Stepwise Redesign of an Antibody Fv Against RecX

The target is the regulatory protein RecX from Bacteria, a protein known for modulating the recombinase RecA; the sequence used here may be only one domain of it.

Target sequence: MARIMELGYLDDAEYTLRRARLLAERGYGDFSIESSLEGLGLPAQMIYDALMKIREEFAEENRIAMLMEKRDGTNRQKMIRFLAGRGFPFDKILNVMGGDD

The binder is an antibody Fv, a heavy and a light variable domain, numbered sequentially along each chain.

Starting design: VH: QVQLVQSGAEVKKPGSSVKVSCKASGGFLNYDFIGWVRQAPGQGLEWVGSVFPYVNLGNYARKFQGRVTITADKSSNIAYMELTSLRFEDTAVYYCARDTLYYDDETGFYTFTGLDVWGQGTTVTVSS VL: QSALTQPPSASGSPGQSVTISCTGTYNEFRYFDYLSWYQQHAGKVPKLMIFEVSKRPSGVPDRFSGSKSGNTASLTVSGLQAEDEADYYCSSLAGGDDDWVFGGGTKLTVL

Modelled complex:
Amino acid sequence: MARIMELGYLDDAEYTLRRARLLAERGYGDFSIESSLEGLGLPAQMIYDALMKIREEFAEENRIAMLMEKRDGTNRQKMIRFLAGRGFPFDKILNVMGGDD
Amino acid sequence: QVQLVQSGAEVKKPGSSVKVSCKASGGFLNYDFIGWVRQAPGQGLEWVGSVFPYVNLGNYARKFQGRVTITADKSSNIAYMELTSLRFEDTAVYYCARDTLYYDDETGFYTFTGLDVWGQGTTVTVSS
Amino acid sequence: QSALTQPPSASGSPGQSVTISCTGTYNEFRYFDYLSWYQQHAGKVPKLMIFEVSKRPSGVPDRFSGSKSGNTASLTVSGLQAEDEADYYCSSLAGGDDDWVFGGGTKLTVL
């Protein structure tokens, strides 16, 4: 378990960051990115470090705004369901959506 | 384990209104939606609308737009469906049902369960 | 037309497999990933059998499976048992302002 991860640490860290960046660019929130990377067996500290860097590059609020712009005309309940299913924090969803009213 | 308990049966006259309640034992979770589905005698299931209780945000099927209001009181954990200008065709069993966030451990992503918990139903009879 | 179309009835003998179809229009194709199936025994409340086309809730036997191809979703009941006799409904998001729509229902008879 931990022995294989330790031996491949540098390759795993680069992979973790690349994967996290790809998922963020596809419009996923940090909860979904974290869960996906955990499902691959990647170490928690690598996931944490990758998410911190991705937040600096492309904050969740900006990802939410991007997705809302692409789906203009979707009613608010469907949008909340969609964004929650993408793994965004509830407070950030409501804050970005509440800015219109 | 959540349960949805609905108010009792109602007999109403045409032109009047009915308000059905749906209490969530254990309360509403942040991502819960409460849907309302009706079934007329001998007929299939029909969506009426839904509410997102956290911010009391309702959404209604087009057929019912203008006659239905669906709300929630998060302090009491009760959702409501009010249908006005009742007609004979509104005679049905009215169900509330929960739709909530689901973690898919096979993909590592979130989705929603569909209507995984149903209330017992409330019979509304519209007769003169 | 944006309705979900189901056959009104289906039947099979114990131990056989039965497939129930649910067909939508082009407008509903893009939302078909939110498709769910419900079972309702006479006089009882509906029960969720399948969500998101093919996902099975805890407690639902694995002889119930879901799939889709094009604009048609399918519920397959294998190893048919007497207690599977019930009405079955598909449901999906509709286009426009509607939240959800149900198919007309299929009465499954076990011979």
């Amino acid at each position: 378990m931990a022995r294989i991860m330790e031996l491949g640490y540098l390759d795993d860290a680069e992979y973790t960051l690349r994967r996290a960046r790809l998922l963020a660019e596809r419009g996923y929130g940090d909860f979904s990115i974290e869960s996906s990377l955990e499902g691959l067996g990647l170490p928690a500290q690598m996931i944490y470090d990758a998410l911190m860097k991705i937040r600096e590059e492309f904050a969740e609020e900006n990802r939410i705004a991007m997705l809302m712009e692409k789906r203009d005309g979707t009613n608010r309940q469907k949008m909340i369901r969609f964004l929650a299913g993408r793994g965004f924090p509830f407070d950030k969803i409501l804050n970005v959506m509440g800015g219109d009213d | 384990q959540v349960q949805l308990v609905q108010s009792g049966a109602e007999v109403k006259k045409p032109g009047s209104s009915v308000k059905v309640s749906c209490k969530a034992s254990g309360g509403f979770l942040n991502y819960d939606f409460i849907g309302w589905v009706r079934q007329a005698p001998g007929q299939g299931l029909e969506w009426v609308g839904s509410v997102f209780p956290y911010v009391n945000l309702g959404n209604y099927a087009r057929k019912f737009q203008g006659r239905v209001t669906i709300t929630a009181d998060k302090s009491s954990n009760i959702a409501y469906m009010e249908l006005t200008s009742l007609r004979f065709e509104d005679t049905a069993v009215y169900y509330c049902a929960r739709d909530t966030l689901y973690y898919d451990d096979e993909t590592g992503f979130y989705t929603f369960t569909g209507l995984d918990v149903w209330g017992q139903g409330t019979t509304v009879t519209v007769s003169s | 037309q944006s309705a979900l179309t189901q056959p009104p009835s289906a039947s099979g003998s114990p131990g056989q497999s039965v497939t129930i179809s649910c067909t939508g229009t082009y407008n509903e194709f893009r939302y078909f990933d939110y498709l769910s199936w419900y079972q309702q025994h006479a006089g009882k409340v509906p029960k969720l059998m399948i969500f998101e086309v093919s996902k099975r809730p805890s407690g639902v036997p694995d002889r119930f499976s879901g799939s889709k191809s094009g604009n048609t979703a399918s519920l397959t009941v294998s190893g048919l048992q007497a207690e599977d006799e019930a009405d079955y409904y598909c449901s999906s998001l509709a286009g426009g302002d509607d939240d959800w729509v149900f198919g007309g229902g299929t009465k499954l008879t076990v011979l």

Every structure and every binding effect described here is computed, and none has been measured. The starting design sits mostly through its heavy chain on a helical patch of the target. Heavy Phe33, Phe52, Tyr54 and Val55 cover target residues such as Gln77, Ile80, Phe90 and Leu94, and heavy Tyr31 lies against target Ala84 and Phe90. Heavy Ser50 and Leu57 hydrogen-bond to target Gln77, while heavy Asp99 forms a salt bridge with target Arg81. The third heavy loop reaches across to target Phe31 and Ser35. The light chain adds backbone hydrogen bonds from Ala94, Gly96 and Asp98 to target Lys78. Each variant below is built on the reference, meaning the best design so far, and replaces it only if predicted to be better.

1. Problem: Heavy Tyr103, in the third heavy loop, rests its ring against target Ser35. What does heavy Y103F do, removing only the hydroxyl? Solution: The substitution is predicted to be tolerated, with affinity about unchanged, so the starting design stays the reference. Phe103 keeps the contact with Ser35, which suggests that the ring matters here more than the hydroxyl.

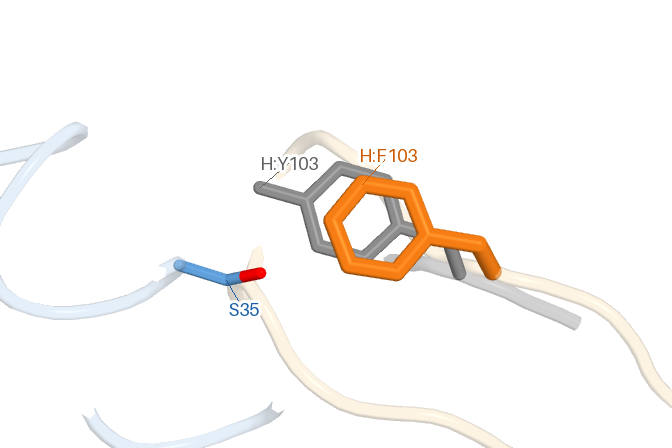
Heavy Y103F beside target Ser35, with the old side chain in gray, the new one in orange and the target in blue. These views use one predicted model apiece and draw its polar contacts as dashes; some don't hold up in repeat predictions, and the text doesn't count them.

2. Problem: Heavy Gly58, in the second loop, grazes target Gln77, and heavy Asp99 holds target Arg81 in a salt bridge. What follows from heavy G58L/D99T? Solution: The pair is predicted to be severely damaging, and the reference stands. The model gives no reliable placement for this variant, so its contacts cannot be read. Threonine has no charge to offer Arg81, a likely cost, but the bulk of Leu58 could also contribute and the two are not separated.

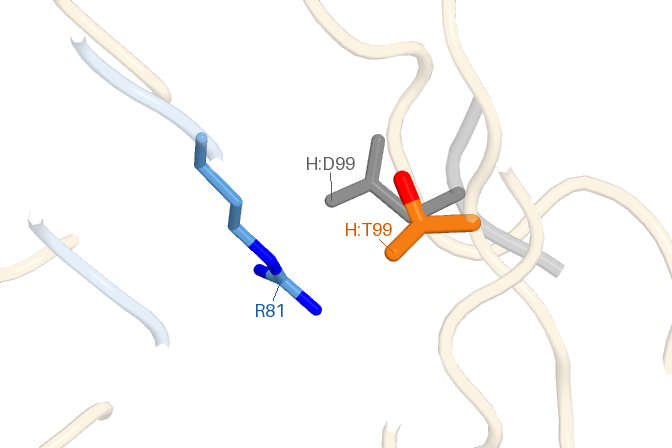
Heavy D99T beside target Arg81.

3. Problem: Heavy Val55 covers target Leu94, Gly58 grazes target Gln77, Tyr103 touches target Ser35, and Asp105 has no lasting contact with the target. How does heavy V55I/G58A/Y103F/D105K fare? Solution: This variant is expected to enhance affinity and becomes the reference, carrying all four substitutions forward. Yet the listed contacts are the same as before: Ile55 on Leu94, Ala58 lightly against Gln77, Phe103 on Ser35, and Lys105 free of the target. They do not explain the gain, and the credit cannot be assigned to any one change.

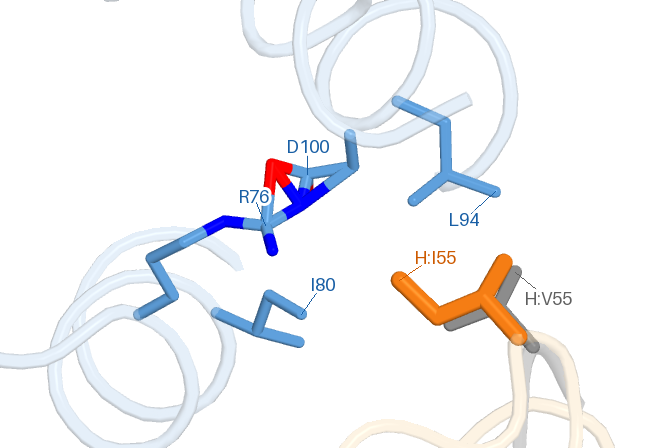
Heavy V55I near target Arg76, Ile80, Leu94 and Asp100.

4. Problem: Heavy Phe109, in the third loop, lies against target Tyr28 and Ser32. What happens when heavy F109G takes the whole side chain away? Solution: The substitution is predicted to be advantageous, and the variant becomes the reference. Gly109 now only brushes target Ala84, Gly85 and Gly87, while the surroundings rearrange. Heavy Phe52 gains Leu94, heavy Leu101 gains Phe90, and the backbone of heavy Thr107 bonds to Ser32. In exchange, heavy Asn30 loses Phe90, and heavy Tyr31 loses Ala84 and a hydrogen bond to the backbone of Phe90. Glycine's small size and flexibility probably let the loop settle differently.

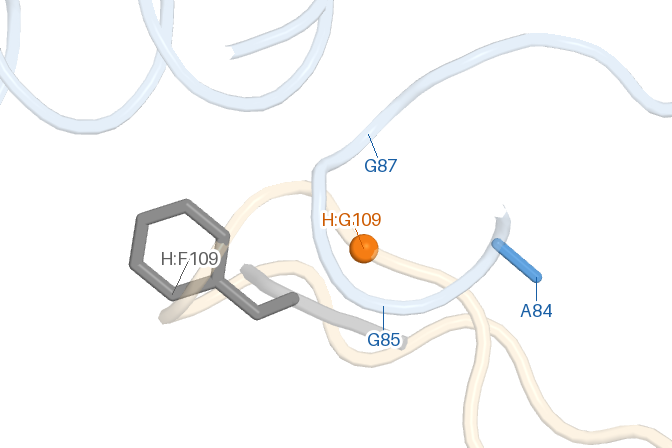
Heavy F109G near target Ala84, Gly85 and Gly87, with the old binder laid onto the new pose.

5. Problem: Light Trp100, in the third light loop, lies against target Arg81. Can a lysine stand in, as in light W100K? Solution: The substitution is expected to reduce affinity, and the reference is kept. Lys100 makes no lasting contact. Elsewhere, heavy Asn30 regains Phe90, and heavy Tyr31 regains Ala84 and bonds to the backbone of Phe88, but the three contacts gained with Gly109 disappear. Losing the broad aromatic surface beside Arg81 is one likely cost, at least in this reference.

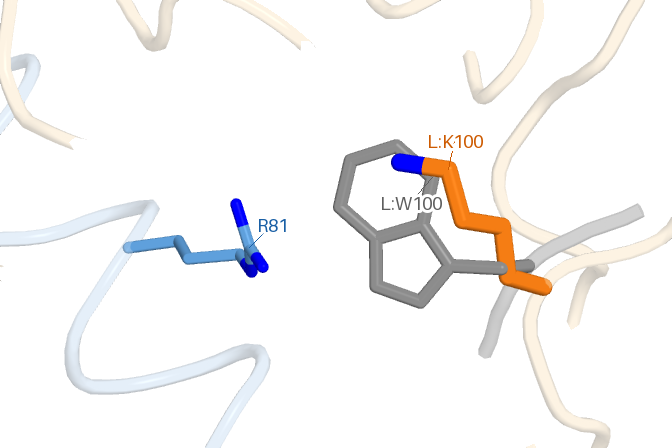
Light W100K beside target Arg81.

6. Problem: Heavy Glu106, in the third loop, comes only lightly near target Ser35. Does heavy E106A, which trims it to a methyl group, change anything? Solution: The variant is predicted to be tolerated, roughly level with the reference, which does not change. The backbone of Ala106 hydrogen-bonds to Ser35. The glutamate side chain therefore seems to contribute little.

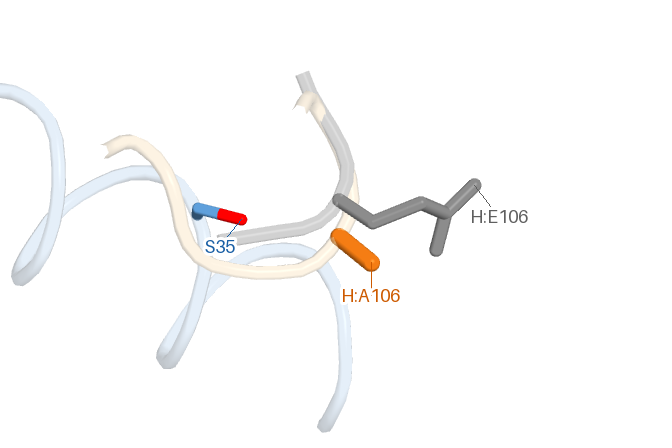
Heavy E106A beside target Ser35.

7. Problem: Heavy Ser50 hydrogen-bonds to target Gln77 through both backbone and side chain, Val51 skims the same residue, and Asn59 lies against it; heavy Phe103 now covers target Phe31. What does heavy S50R/V51Y/N59Y/F103L do? Solution: The combination is predicted to destabilize the complex strongly, and it is set aside. No trustworthy pose emerges, so the new contacts are unknown. Three larger side chains around Gln77 may simply be too much bulk, although the change at 103 cannot be excluded.

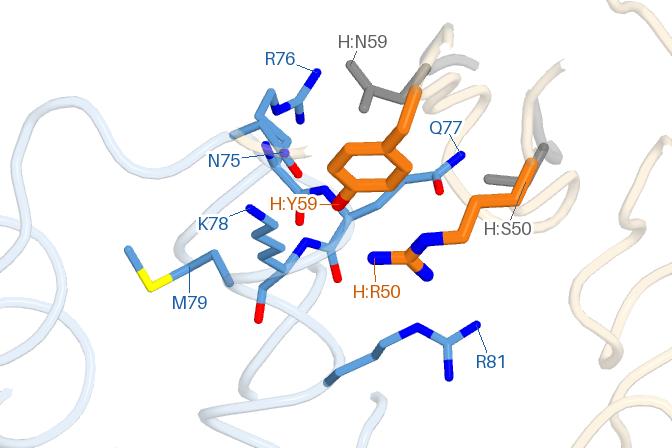
Heavy N59Y and S50R near target Asn75, Arg76, Gln77, Lys78, Met79 and Arg81, with the variant laid onto the earlier design's pose.

8. Problem: Heavy Tyr31, in the first loop, lies against target Phe90 and Leu94, and heavy Glu106 lightly meets target Ser35. How does heavy Y31N/E106A compare? Solution: The pair is expected to reduce affinity, and the reference remains. Asn31 still meets Phe90 but no longer Leu94, while Ala106 makes its backbone bond to Ser35. Since E106A alone is predicted to be neutral on this same reference, suspicion falls on Y31N, which gives up aromatic surface.

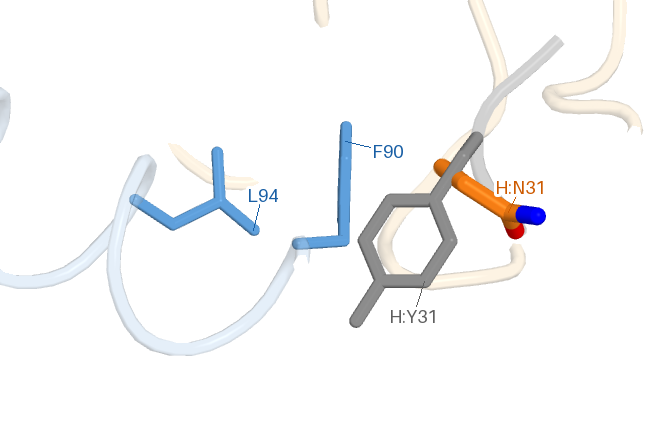
Heavy Y31N near target Phe90 and Leu94.

9. Problem: Heavy Tyr31 covers target Phe90 and Leu94, heavy Phe112 lies on target Arg81, light Tyr34 just reaches Arg81, and the backbone of light Ala94 bonds to target Lys78. What comes of heavy Y31T/F112L/light Y34N/A94F? Solution: The variant is predicted to be damaging, and nothing is carried forward. Thr31 keeps only Phe90, Leu112 stays on Arg81, and light Asn34 and Phe94 have no lasting contact. The salt bridge from heavy Asp99 to Arg81 is also gone, as are backbone bonds from heavy Tyr110 to Gly85 and light Gly96 to Lys78. The lost salt bridge is a plausible part of the cost, but no single substitution can be blamed.

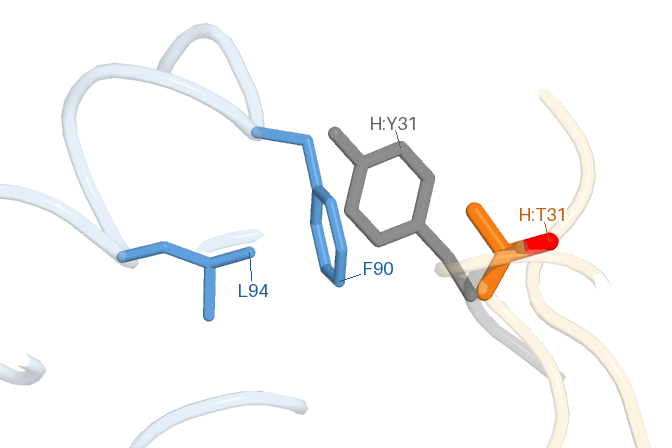
Heavy Y31T near target Phe90 and Leu94.

10. Problem: Heavy Ala58 lightly touches target Gln77, and heavy Leu101 lies against target Phe90. What if both become proline, as heavy A58P/L101P? Solution: The pair is predicted to stabilize the complex, and this variant is the new reference. Both prolines keep their predecessors' contacts, and heavy Phe112 additionally reaches Phe90. Proline's rigidity may help hold a loop in its bound shape, though the pair does not show which position matters.

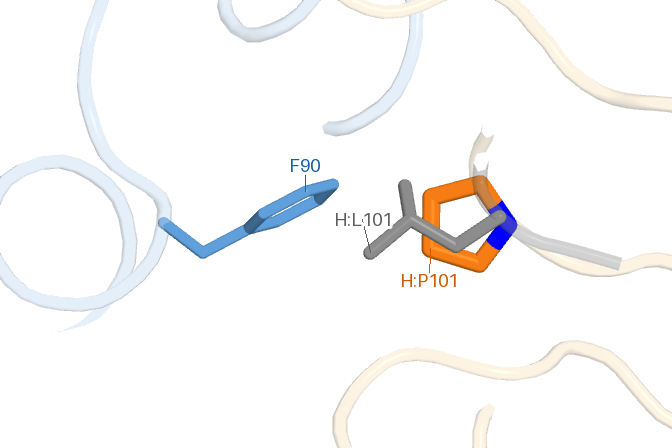
Heavy L101P beside target Phe90.

11. Problem: In the new reference, heavy Tyr31 still covers target Phe90 and Leu94. What does heavy Y31N do on its own here? Solution: It is predicted to be tolerated, with no clear change in affinity, and the reference keeps its tyrosine. Asn31 retains Phe90 and loses Leu94. Other residues, such as heavy Phe52, also cover Leu94, which may be why the smaller polar side chain costs so little.

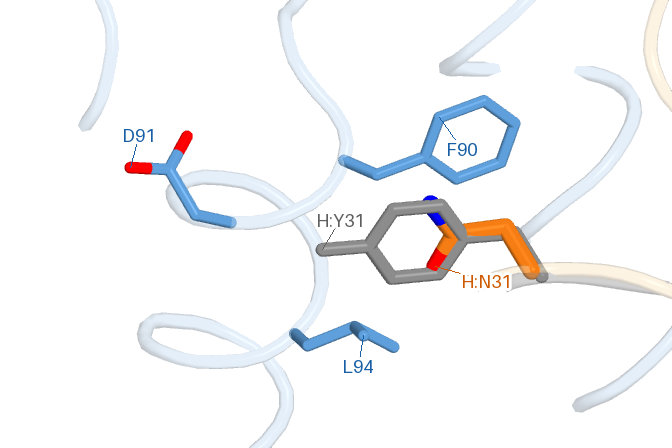
Heavy Y31N near target Phe90, Asp91 and Leu94.

12. Problem: Heavy Phe52 lies on target Ile80 and Leu94, heavy Pro58 skims target Gln77, light Tyr31 is clear of the target, and light Asp98 comes lightly near target Asn75 and Lys78. How does heavy F52L/P58L/light Y31W/D98E turn out? Solution: The variant is expected to reduce affinity, so the reference holds. Leu52 only grazes Ile80, Leu58 loses touch with the target, and light Glu98 behaves like Asp98. There are gains: light Trp31 covers Lys78, heavy Ile55 reaches Leu94, light Tyr34 bonds to the backbone of Arg81, and light Trp100 bonds to Gln77. Against them, heavy Ser50's side chain and heavy Leu57's backbone lose their bonds to Gln77. The smaller, non-aromatic Leu52 is a likely contributor, but the four changes are not separated.

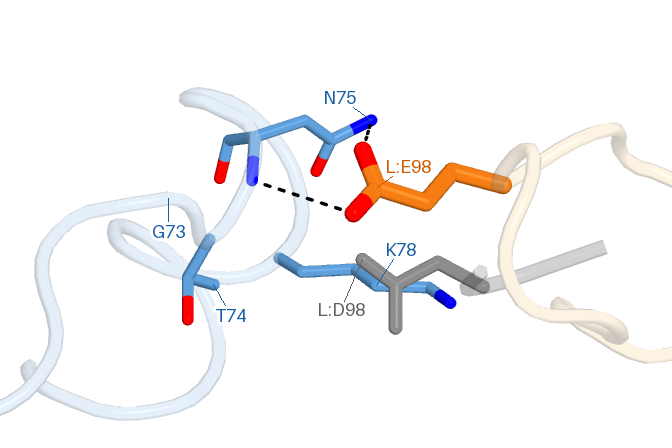
Light D98E near target Gly73, Thr74, Asn75 and Lys78.

13. Problem: Heavy Phe33 lies on target Gln77 and Arg81, heavy Asn59 on Gln77, heavy Glu106 lightly near target Ser35, and light Tyr31 away from the target. What does heavy F33M/N59Q/E106T/light Y31W do? Solution: It is predicted to be damaging, and the reference is unchanged. Met33 only skims Gln77 and Arg81. Gln59 covers Asn75 as well as Gln77, Thr106 makes a backbone bond to Ser35, and light Trp31 spreads over Thr74, Lys78 and Phe82. Heavy Phe52 trades Leu94 for Gln77, while heavy Ile55 picks up Leu94. Added contacts do not rescue the variant; the loss of the aromatic ring at 33 may be part of the reason.

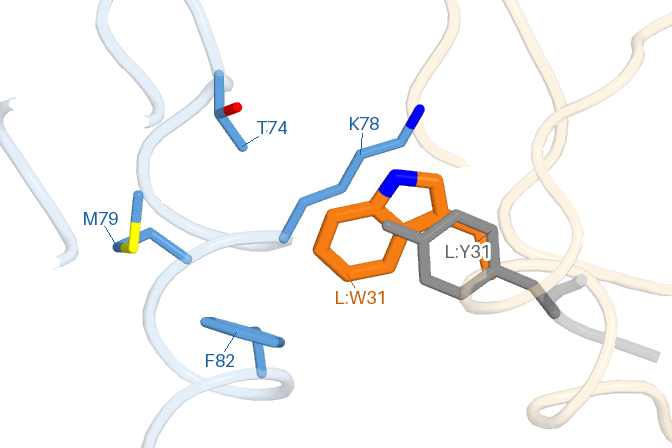
Light Y31W near target Thr74, Lys78, Met79 and Phe82.

14. Problem: Heavy Tyr31 covers target Phe90 and Leu94, and light Trp100 lies on target Arg81. Can both be replaced at once, as heavy Y31N/light W100K? Solution: The double variant is predicted to be tolerated, about equal to the reference, which stays. Asn31 keeps Phe90 only, Lys100 places a like charge close to Arg81, and light Leu93 loses target Lys78. On charge alone a penalty would be expected, so these contacts do not explain the neutral result. The cost of W100K seems to depend on the rest of the design.

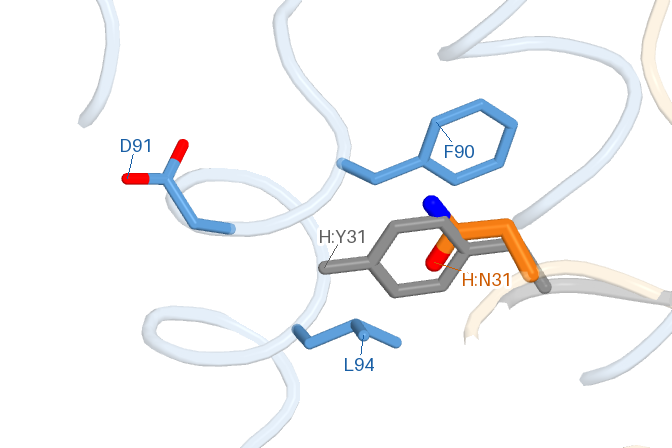
Heavy Y31N near target Phe90, Asp91 and Leu94, from the variant that also carries light W100K.

15. Problem: Heavy Pro58 lightly touches target Gln77. Is proline needed there, or does heavy P58A serve as well? Solution: The substitution is predicted to be tolerated, with affinity essentially level, and the reference keeps Pro58. Ala58 makes the same light contact. This suggests that, of the two prolines introduced together, the one at 101 accounts for most of the expected gain.

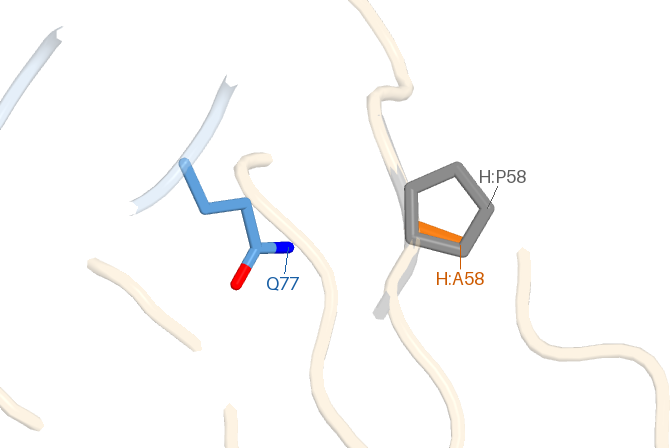
Heavy P58A beside target Gln77.

16. Problem: Heavy Phe33 lies on target Gln77 and Arg81, Ser50 bonds twice to Gln77, Phe52 covers target Ile80 and Leu94, and Phe112 lies on target Arg81 and Phe90. What does heavy F33A/S50L/F52L/F112Y do? Solution: The set is predicted to destabilize the complex severely, and the reference is untouched. Ala33 no longer reaches the target, Leu50 rests on Gln77 without either hydrogen bond, and Leu52 shifts to Gln77. Tyr112 keeps both of its contacts, and Ile55 gains Leu94. Lost aromatic surface and lost polar pairing with Gln77 probably add up, in shares that cannot be divided.

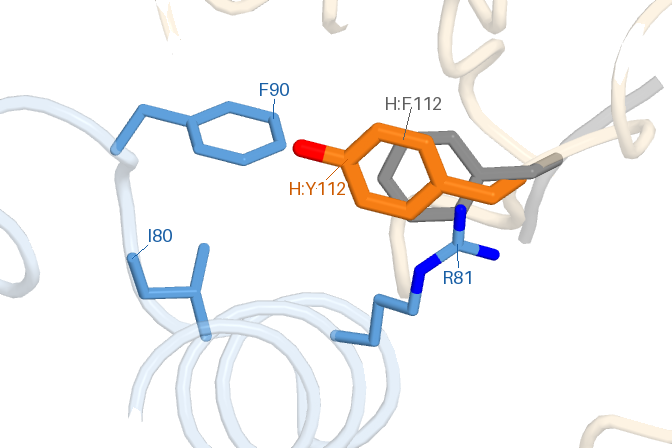
Heavy F112Y near target Ile80, Arg81 and Phe90.

17. Problem: Heavy Tyr31 covers target Phe90 and Leu94, while light Glu28 has no lasting contact. What is the effect of heavy Y31N/light E28D? Solution: The pair is predicted to be tolerated, with affinity much the same, and the reference stays. Asn31 again holds Phe90 without Leu94, and light Asp28 remains apart from the target. A like-for-like acid swap away from the interface would be expected to matter little.

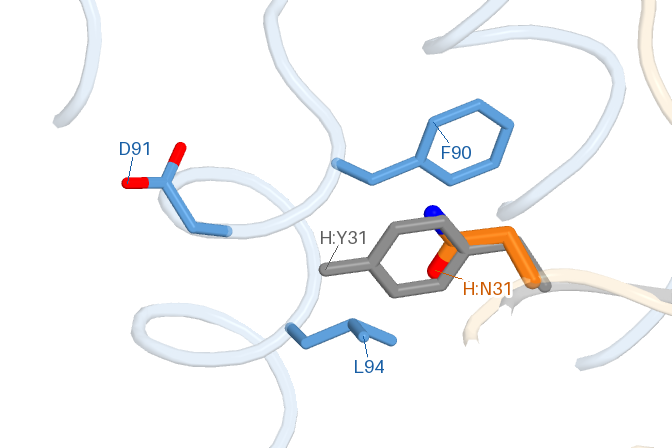
Heavy Y31N near target Phe90, Asp91 and Leu94, from the variant that also carries light E28D.

18. Problem: Heavy Asp99 forms the salt bridge with target Arg81. Does the longer acid in heavy D99E still serve? Solution: The substitution is predicted to be tolerated, neither clearly better nor worse, so Asp99 remains. Glu99 forms the salt bridge too, and heavy Phe112 also gains target Ala84. Keeping the negative charge is the likely reason.

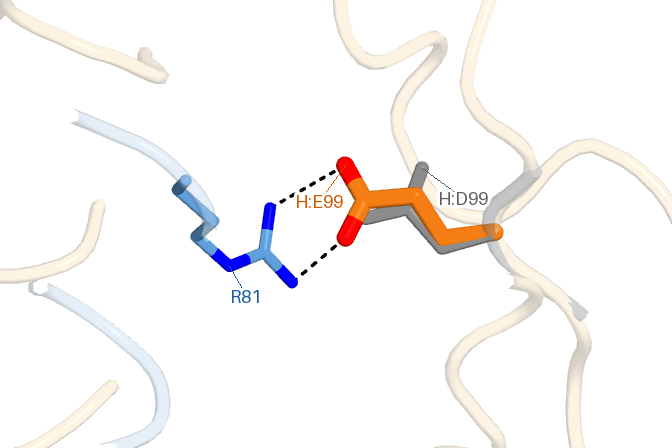
Heavy D99E beside target Arg81.

The best design overall is therefore the reference set by heavy A58P/L101P. It differs from the start by heavy V55I, G58P, L101P, Y103F, D105K and F109G, and is predicted to bind far better than the starting design.

Final design: VH: QVQLVQSGAEVKKPGSSVKVSCKASGGFLNYDFIGWVRQAPGQGLEWVGSVFPYINLPNYARKFQGRVTITADKSSNIAYMELTSLRFEDTAVYYCARDTPYFDKETGGYTFTGLDVWGQGTTVTVSS VL: QSALTQPPSASGSPGQSVTISCTGTYNEFRYFDYLSWYQQHAGKVPKLMIFEVSKRPSGVPDRFSGSKSGNTASLTVSGLQAEDEADYYCSSLAGGDDDWVFGGGTKLTVL

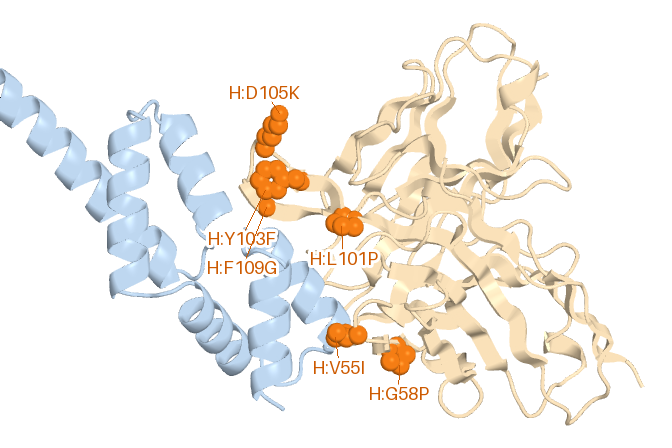
The whole final complex, with the target in pale blue, the binder in pale orange and the side chains that differ from the start as orange spheres.

What this target wants from a binder, as far as the predictions go, is a mostly heavy-chain surface that joins aromatic cover to a few well-placed polar contacts. Heavy 33 and 52 appear to favor phenylalanine over Gln77, Ile80, Arg81 and Leu94; every variant that replaces either is predicted to be worse, though always alongside other changes. Near Gln77, the predictions favor a small polar residue at heavy 50, which bonds through both backbone and side chain, and advise against crowding in bulk. Heavy 99 should carry an acid for Arg81: aspartate and glutamate both serve, while threonine appears only in a failed pair.

In the third heavy loop, glycine at 109 is the clearest single gain, and proline at 101 is probably favorable beside Phe90. An aromatic ring suits 103, with or without its hydroxyl. Heavy 31 is more forgiving: tyrosine covers more, but asparagine is tolerated in the final background. Heavy 58 accepts proline or alanine, while leucine there appears only in losing combinations. On the light chain, tryptophan at 100 is the safer choice beside Arg81, since lysine is predicted to be harmful in one background and neutral, together with Y31N, in another. Finally, extra contacts alone are a poor guide: light Trp31 gains several, yet both variants that carry it are predicted to be worse.